# Editing a minibinder against a DOMON-like domain protein

The starting design is a 63-residue minibinder built around beta strands and their connecting loops. Its target is a DOMON-like domain-containing protein from Synechococcales, and the modelling cannot say reliably where on that target it sits. All structures and binding effects here are inferred by computation, not observed in experiments.

Target sequence: MARHPVMVRQVCPLVPFSPDASPTLLASAEFVWEEHNTLELSFSLRPTQLGQQLPMLDFMDTAPGSSQGSGQRLDGLWEHTCFEAFFAQPNQDRYWELNVSPTGDWNLYRFESYRTDRVREQTPKPMIHWQSSKRDCRCTIVLSLDPWWTPVQLPELAISMVLKDSHNDLSYWALSHHGNEPDFHDRRAFLSA

Starting binder sequence: MLKTFKVNIKGKEYPLNLWLDEDAKVTLKVEDDEDNGDYKVTAYWKDVDGEPQSSFKVFYKEN

Here is the predicted structure of the unmutated complex.
């Protein structure tokens, strides 16, 4: 009876690269990959302790040229608070990077190999819904993968985010971290969906 | 630490990704949702402090 049967659904913790990044913050993401080339992502930020408030985060300090509520495709969103997902066909060097800001601005890039030959993928604007309170922040994204995700199959997937705090310090959160500095493009951080 | 397991359900393998502490003993529960054609696999373990943990992943059944 489902219009778009769920192919895979999972809630994943996002772990900070630096152990001293906000110890009072829990970050997670849910992904849902559907048979008809649709990816849903939901990022969640909650305090570590019940009844506490989230640390002071800056959701209004976005990349230059950002228009509040406009939903523009922008480069450089990762210089501010930014929700990200990476996905690749198994055994292929080509991958895509999705960037979404709390202001609703976004981009989707395709790379032919590790950080190489970046272009903007031709794709419809994703649905983006941002909610925040002192105790809970959520970003929900629905992205159509048509027509560029072919063949239709489960991805290798990474999920990450950059958080900018009120002191302009950035922290980097991902499914896993490899190496001596944050690197969301590292294929070792992609899981088999 | 992220670990990926292969779970065999009726002859097909499904990847299960879990964020486990060292030496975790994991118990799996498989639920068959015949109406949607999905399996829901739930993992249970205890963390290093003895606190119960769980995680689940939903898979569309492979033919």

Each mutant is made from the best design so far, called the incumbent, and compared with it. Every edit is on the binder.

## Mutant 1: tryptophan 19 to serine

Is the binder weaker or stronger with tryptophan 19 changed to serine?

Result: Weaker, by prediction. The edit replaces a large aromatic side chain on the binder's second strand with a small polar one. Neither version has a dependable placement, so the loss cannot be traced to a contact. The starting design remains the incumbent.

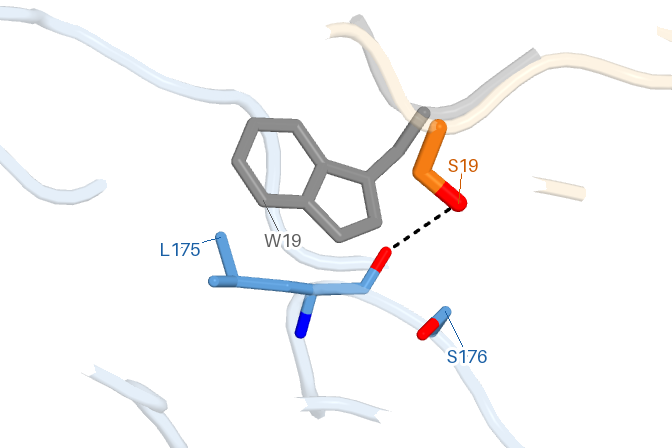
Tryptophan 19 (gray) to serine (orange), with the old binder laid onto the new pose and target Leu175 and Ser176 in blue. Dashes in these pictures mark polar contacts in a single prediction; the description keeps to bonds found in a majority of the models.

## Mutant 2: valine 58 to isoleucine

If I change valine 58 to isoleucine, does binding go down?

Result: No, it is predicted to hold steady. Both residues are hydrophobic and beta-branched, which suits this position on the binder's fifth strand. The binder's placement stays uncertain, and Val58 is kept.

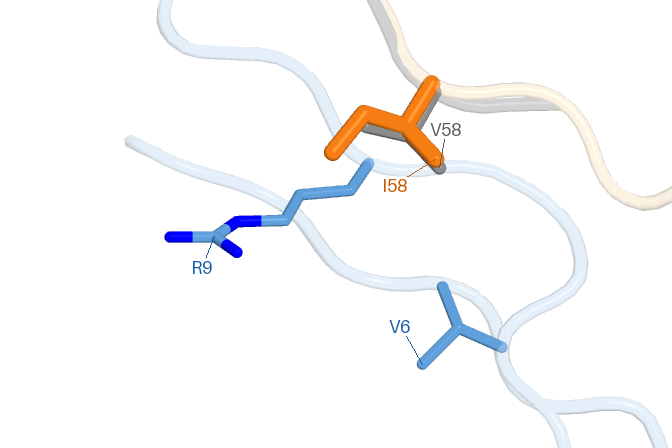
Valine 58 to isoleucine, shown with target Val6 and Arg9.

## Mutant 3: tryptophan 19 to lysine

Is tryptophan 19 to lysine affinity-enhancing, affinity-reducing or neutral toward the target?

Result: Affinity-reducing, as computed. A flat ring system gives way to a flexible, positively charged chain. Without a trustworthy pose for either design, contacts cannot show whether the missing ring or the new charge is responsible. The edit is dropped.

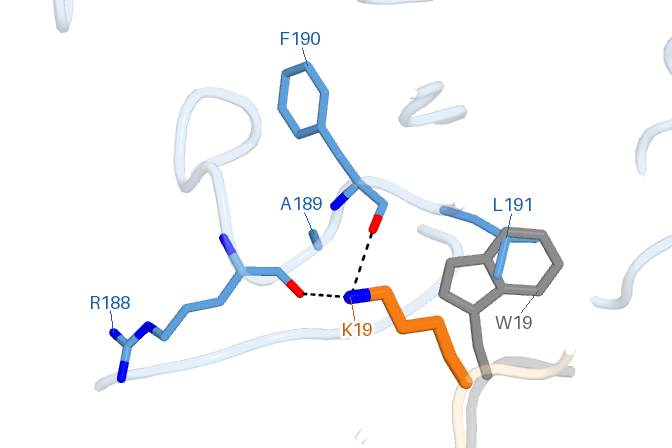
Tryptophan 19 to lysine, with the old binder overlaid on the new pose and target Arg188, Ala189, Phe190 and Leu191 drawn.

## Mutant 4: asparagine 17 to leucine

Would asparagine 17 to leucine hurt how this binder sticks to the target?

Result: Yes, it is predicted to hurt. Leucine is close to asparagine in size, but its side chain cannot form hydrogen bonds. This second-strand position may prefer a polar group, though both poses are too uncertain to confirm that. Asn17 stays.

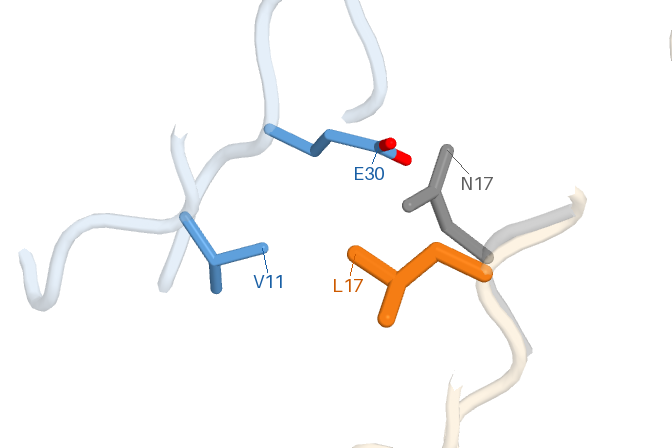
Asparagine 17 to leucine, with the old binder overlaid on the new pose and target Val11 and Glu30 drawn.

## Mutant 5: aspartate 35 to glutamate

Weaker or stronger: the binder with aspartate 35 changed to glutamate?

Result: Neither, according to the prediction. The edit lengthens a loop side chain by one carbon and keeps its negative charge. The binder still finds no definite seat, and the incumbent stands.

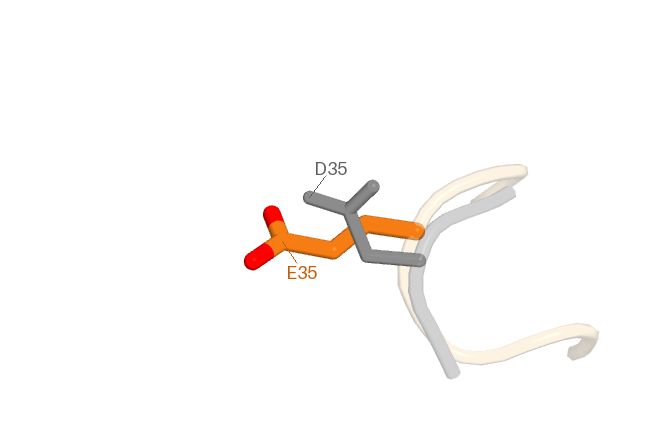
Aspartate 35 to glutamate, with no target residue near enough to draw.

## Mutant 6: lysine 57 to leucine

If I change lysine 57 to leucine, does binding go down?

Result: Yes, predicted binding drops. The fifth strand loses a positive charge and gains a hydrophobic side chain. With no reliable pose before or after, contacts offer no explanation. Lys57 is kept.

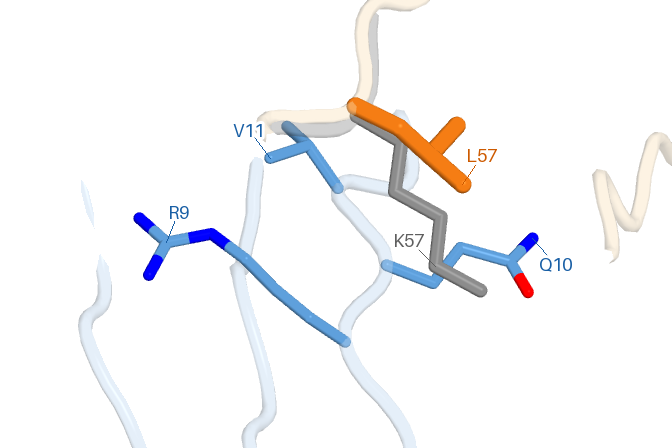
Lysine 57 to leucine, with the old binder overlaid on the new pose and target Arg9, Gln10 and Val11 drawn.

## Mutant 7: aspartate 38 to tyrosine

How would you classify aspartate 38 to tyrosine: affinity-enhancing, affinity-reducing or neutral?

Result: Affinity-enhancing, by a large predicted margin. The binder now takes a well-defined position on the target. Yet its Tyr38, on the fourth strand, makes no consistent target contact, so direct contacts do not explain the gain.

Tyrosine generally suits a beta strand much better than aspartate does, and it may help by steadying the binder's own sheet. This mutant becomes the incumbent.

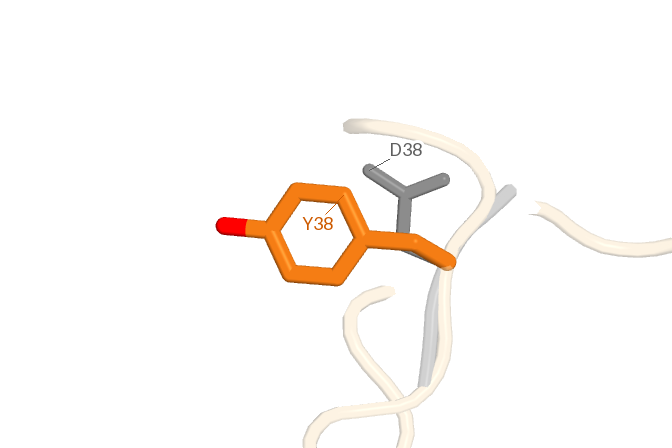
Aspartate 38 to tyrosine, with the old binder overlaid on the new pose and no target residue close enough to show.

## Mutant 8: tryptophan 19 to serine, with Tyr38 present

Would tryptophan 19 to serine hurt binding now that the binder carries Tyr38?

Result: Yes, it is predicted to hurt badly. In the incumbent, Trp19 rests against target Gln10, Cys12, Leu175, Leu191 and Ala193, a largely nonpolar patch that suits a broad ring. With serine, the binder no longer has a reliable placement. This version of the binder seems to depend on the ring to hold its position, and the edit is rejected.

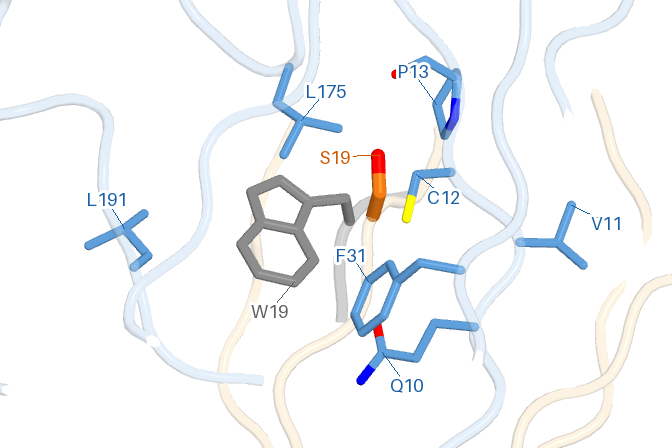
Tryptophan 19 to serine, with the mutant laid onto the earlier design's pose among target residues including Gln10, Cys12, Leu175 and Leu191.

## Mutant 9: aspartate 21 to proline

Is the binder weaker or stronger with aspartate 21 changed to proline?

Result: Stronger, by prediction. This binder loop residue lies against target Pro13 both before and after the edit. Proline removes a charge, offers a nonpolar ring to that neighbour and restricts the loop's backbone, any of which could help. Pro21 joins Tyr38 in the new incumbent.

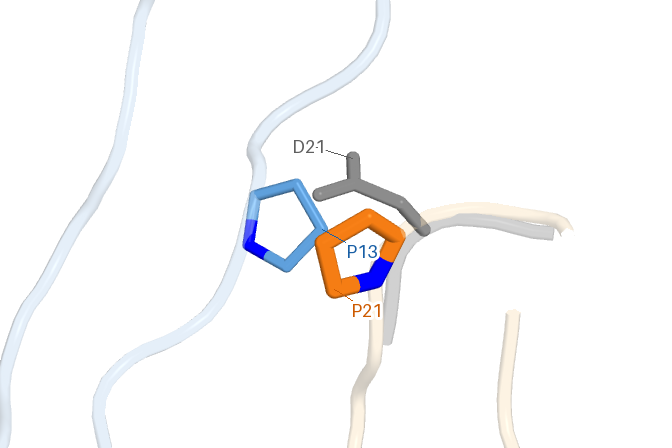
Aspartate 21 to proline, shown with target Pro13.

## Mutant 10: tryptophan 19 to serine, with Pro21 and Tyr38 present

If I change tryptophan 19 to serine in this incumbent, does binding go down?

Result: No, predicted binding goes up. Before the edit, binder Trp19 touches target Gln10, Cys12, Phe31, Leu175, Leu191 and Ala193, and its backbone hydrogen-bonds to Gln10. Ser19 keeps that bond but nestles only against Cys12. Elsewhere, binder Leu2 gains contact with target Leu175, while binder Asn17 and Lys57 stop packing against target Ala193.

This design differs from mutant 8 only by Pro21, so the effect of serine depends on position 21. Perhaps the stiffer loop holds the strand in place without the ring, letting the binder settle differently and bring Leu2 to the nonpolar patch. The incumbent now carries Ser19, Pro21 and Tyr38.

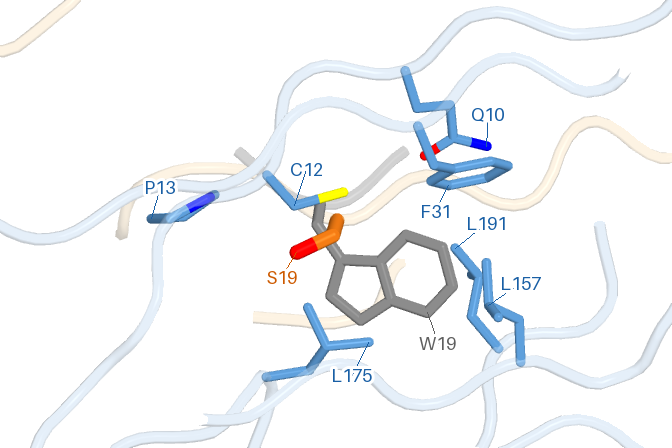
Tryptophan 19 to serine, shown with target Gln10, Cys12, Pro13, Phe31, Leu157, Leu175 and Leu191.

## Mutant 11: phenylalanine 56 to leucine

Does phenylalanine 56 to leucine enhance affinity, reduce it or leave it neutral?

Result: Neutral, as computed. Phe56, on the binder's fifth strand, meets target His4, Val6 and Arg9 and shares a main-chain hydrogen bond with Arg9. Leucine keeps the bond and the packing at Arg9 but loses the rest, suggesting that the ring's extra reach adds little. The incumbent keeps Phe56.

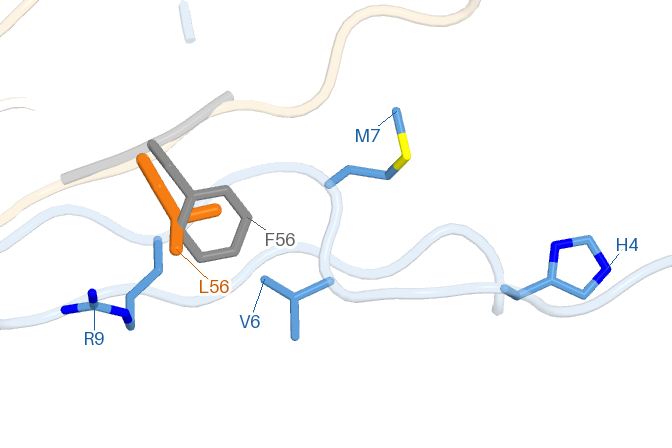
Phenylalanine 56 to leucine, shown with target His4, Val6, Met7 and Arg9.

## Mutant 12: tyrosine 60 to histidine

Would tyrosine 60 to histidine loosen the binder's hold on the target?

Result: No, no real effect is expected. Tyr60, on the binder's fifth strand, leans on target Arg3 and Met7 and hydrogen-bonds to the backbone of His4. The smaller histidine finds no lasting partner. Binder Tyr38 and Phe56 also lose touch with target His4, and the bond from binder Ser19 to target Gln10 disappears. These contacts appear dispensable, but the edit brings no gain and is not kept.

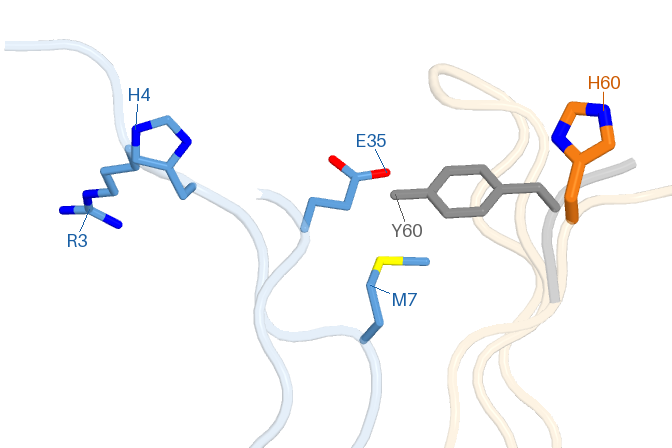
Tyrosine 60 to histidine, shown with target Arg3, His4, Met7 and Glu35.

## Mutant 13: tyrosine 60 to glutamate

Weaker or stronger: the binder with tyrosine 60 changed to glutamate?

Result: Neither, in the prediction. Glutamate could in principle pair with target Arg3, but it makes no stable target contact in place of the tyrosine's. Binder Phe56 and Val58 come away from target His4, and binder Ser19 again loses its bond to target Gln10. Position 60 apparently does not need a ring. The incumbent is unchanged.

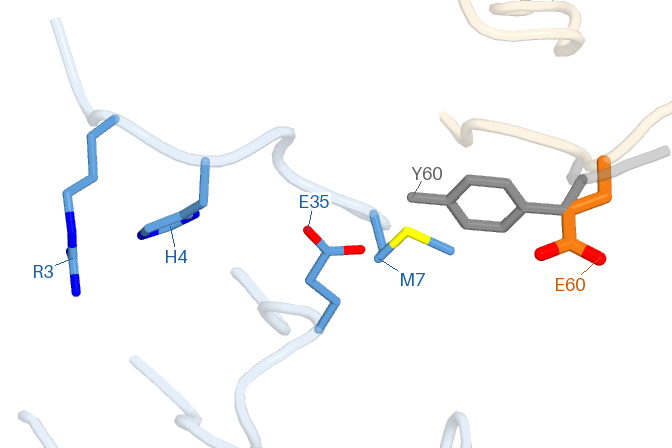
Tyrosine 60 to glutamate, shown with target Arg3, His4, Met7 and Glu35.

## Mutant 14: phenylalanine 56 to isoleucine

If I change phenylalanine 56 to isoleucine, does binding go down?

Result: No, modelled binding holds steady. Like leucine, isoleucine gives up target His4 and Val6 while keeping the packing and main-chain bond with Arg9. Binder Leu2 also slips off target Leu175, so that contact seems not to be essential. Both replacements suggest that backbone pairing and a hydrophobic side chain are enough at position 56. Phe56 stays.

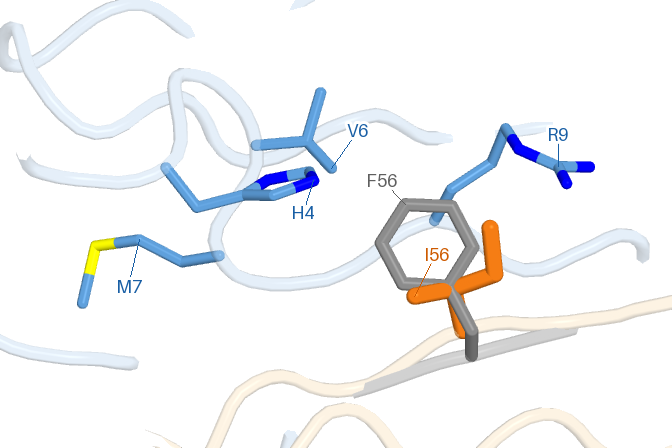
Phenylalanine 56 to isoleucine, shown with target His4, Val6, Met7 and Arg9.

## Mutant 15: asparagine 17 to glutamate

Is asparagine 17 to glutamate affinity-enhancing, affinity-reducing or neutral?

Result: Neutral, by prediction. Either binder residue hydrogen-bonds through its backbone to target Gln10 and through its side chain to the backbone of target Ser192. Its packing shifts from Ser192 to Leu191, while binder Tyr38, Phe56 and Val58 lose contact with target His4. The preserved bonds may explain why glutamate is tolerated where leucine is not, although leucine is tested only in the starting design. The incumbent keeps Asn17.

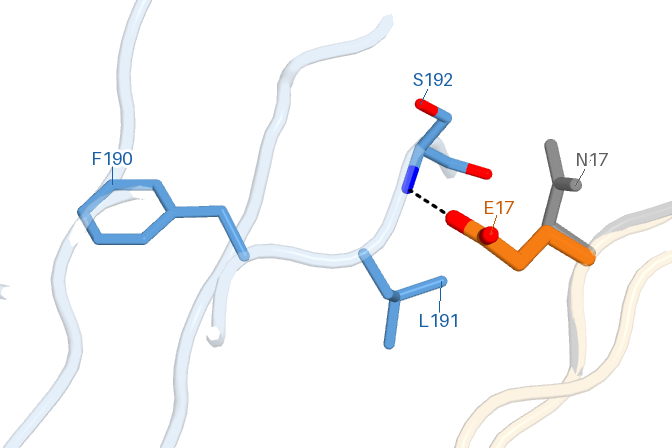
Asparagine 17 to glutamate, shown with target Phe190, Leu191 and Ser192.

## Mutant 16: aspartate 35 to glutamate, with Ser19, Pro21 and Tyr38 present

Would aspartate 35 to glutamate hurt how this incumbent sticks to the target?

Result: No, it is predicted to make little difference. Asp35, in a binder loop, only grazes target Met1, and glutamate has no persistent contact. A conservative edit at the fringe of the interface probably has little to disturb. Asp35 stays.

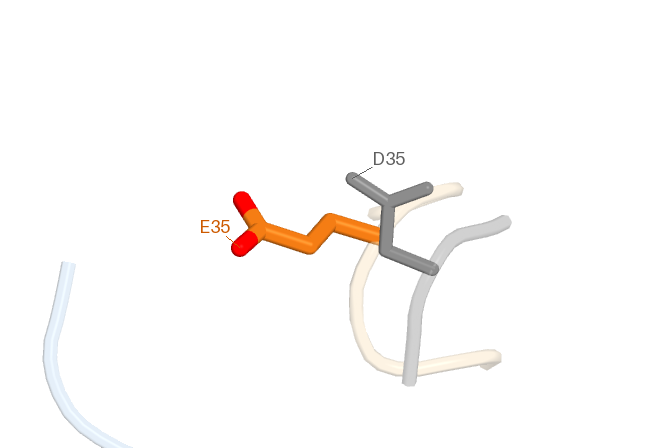
Aspartate 35 to glutamate, with no target residue within drawing distance.

## The best design

The best design overall is mutant 10, which combines aspartate 38 to tyrosine, aspartate 21 to proline and tryptophan 19 to serine. It is predicted to bind far better than the start, and its interface is modelled with confidence.

Final binder sequence: MLKTFKVNIKGKEYPLNLSLPEDAKVTLKVEDDEDNGYYKVTAYWKDVDGEPQSSFKVFYKEN

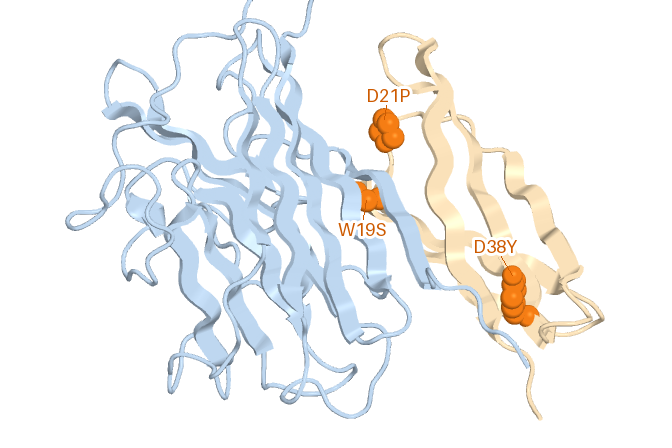
The whole final complex, with the target in pale blue, the binder in pale orange and the side chains that differ from the start as orange spheres.

## What this target wants from a binder

The predictions favor a binder that pairs a strand with the target's N-terminal strand. Binder Phe56 and Val58 form main-chain hydrogen bonds with target Arg9 and Met7, while binder Ser54 and Ser55 add bonds to Arg9 and Val11. The backbones of binder Asn17 and Ser19 engage target Gln10. Phenylalanine, leucine and isoleucine all serve at position 56, and a hydrogen-bonding asparagine or glutamate suits position 17.

Around this core, nonpolar groups meet: binder Leu2 with target Leu175 and Leu191, binder Pro21 with target Pro13, and binder Val48 with target Leu26. The binder's acidic Asp47 and Asp49 form salt bridges with target Arg46. Of these positions, only 21 is tested by an edit.

The predictions favor tyrosine over aspartate at 38, possibly for the binder's own fold, although it also touches target His4 in the final design. They favor proline at 21 and, once that is present, a small serine at 19. Position 60 tolerates the replacements tried, as does position 35, and contacts with target His4 seem to count for little.

They disfavor removing binder Trp19 without Pro21 in place and, on the evidence of the starting design alone, putting leucine in place of the polar residues at 17 or 57.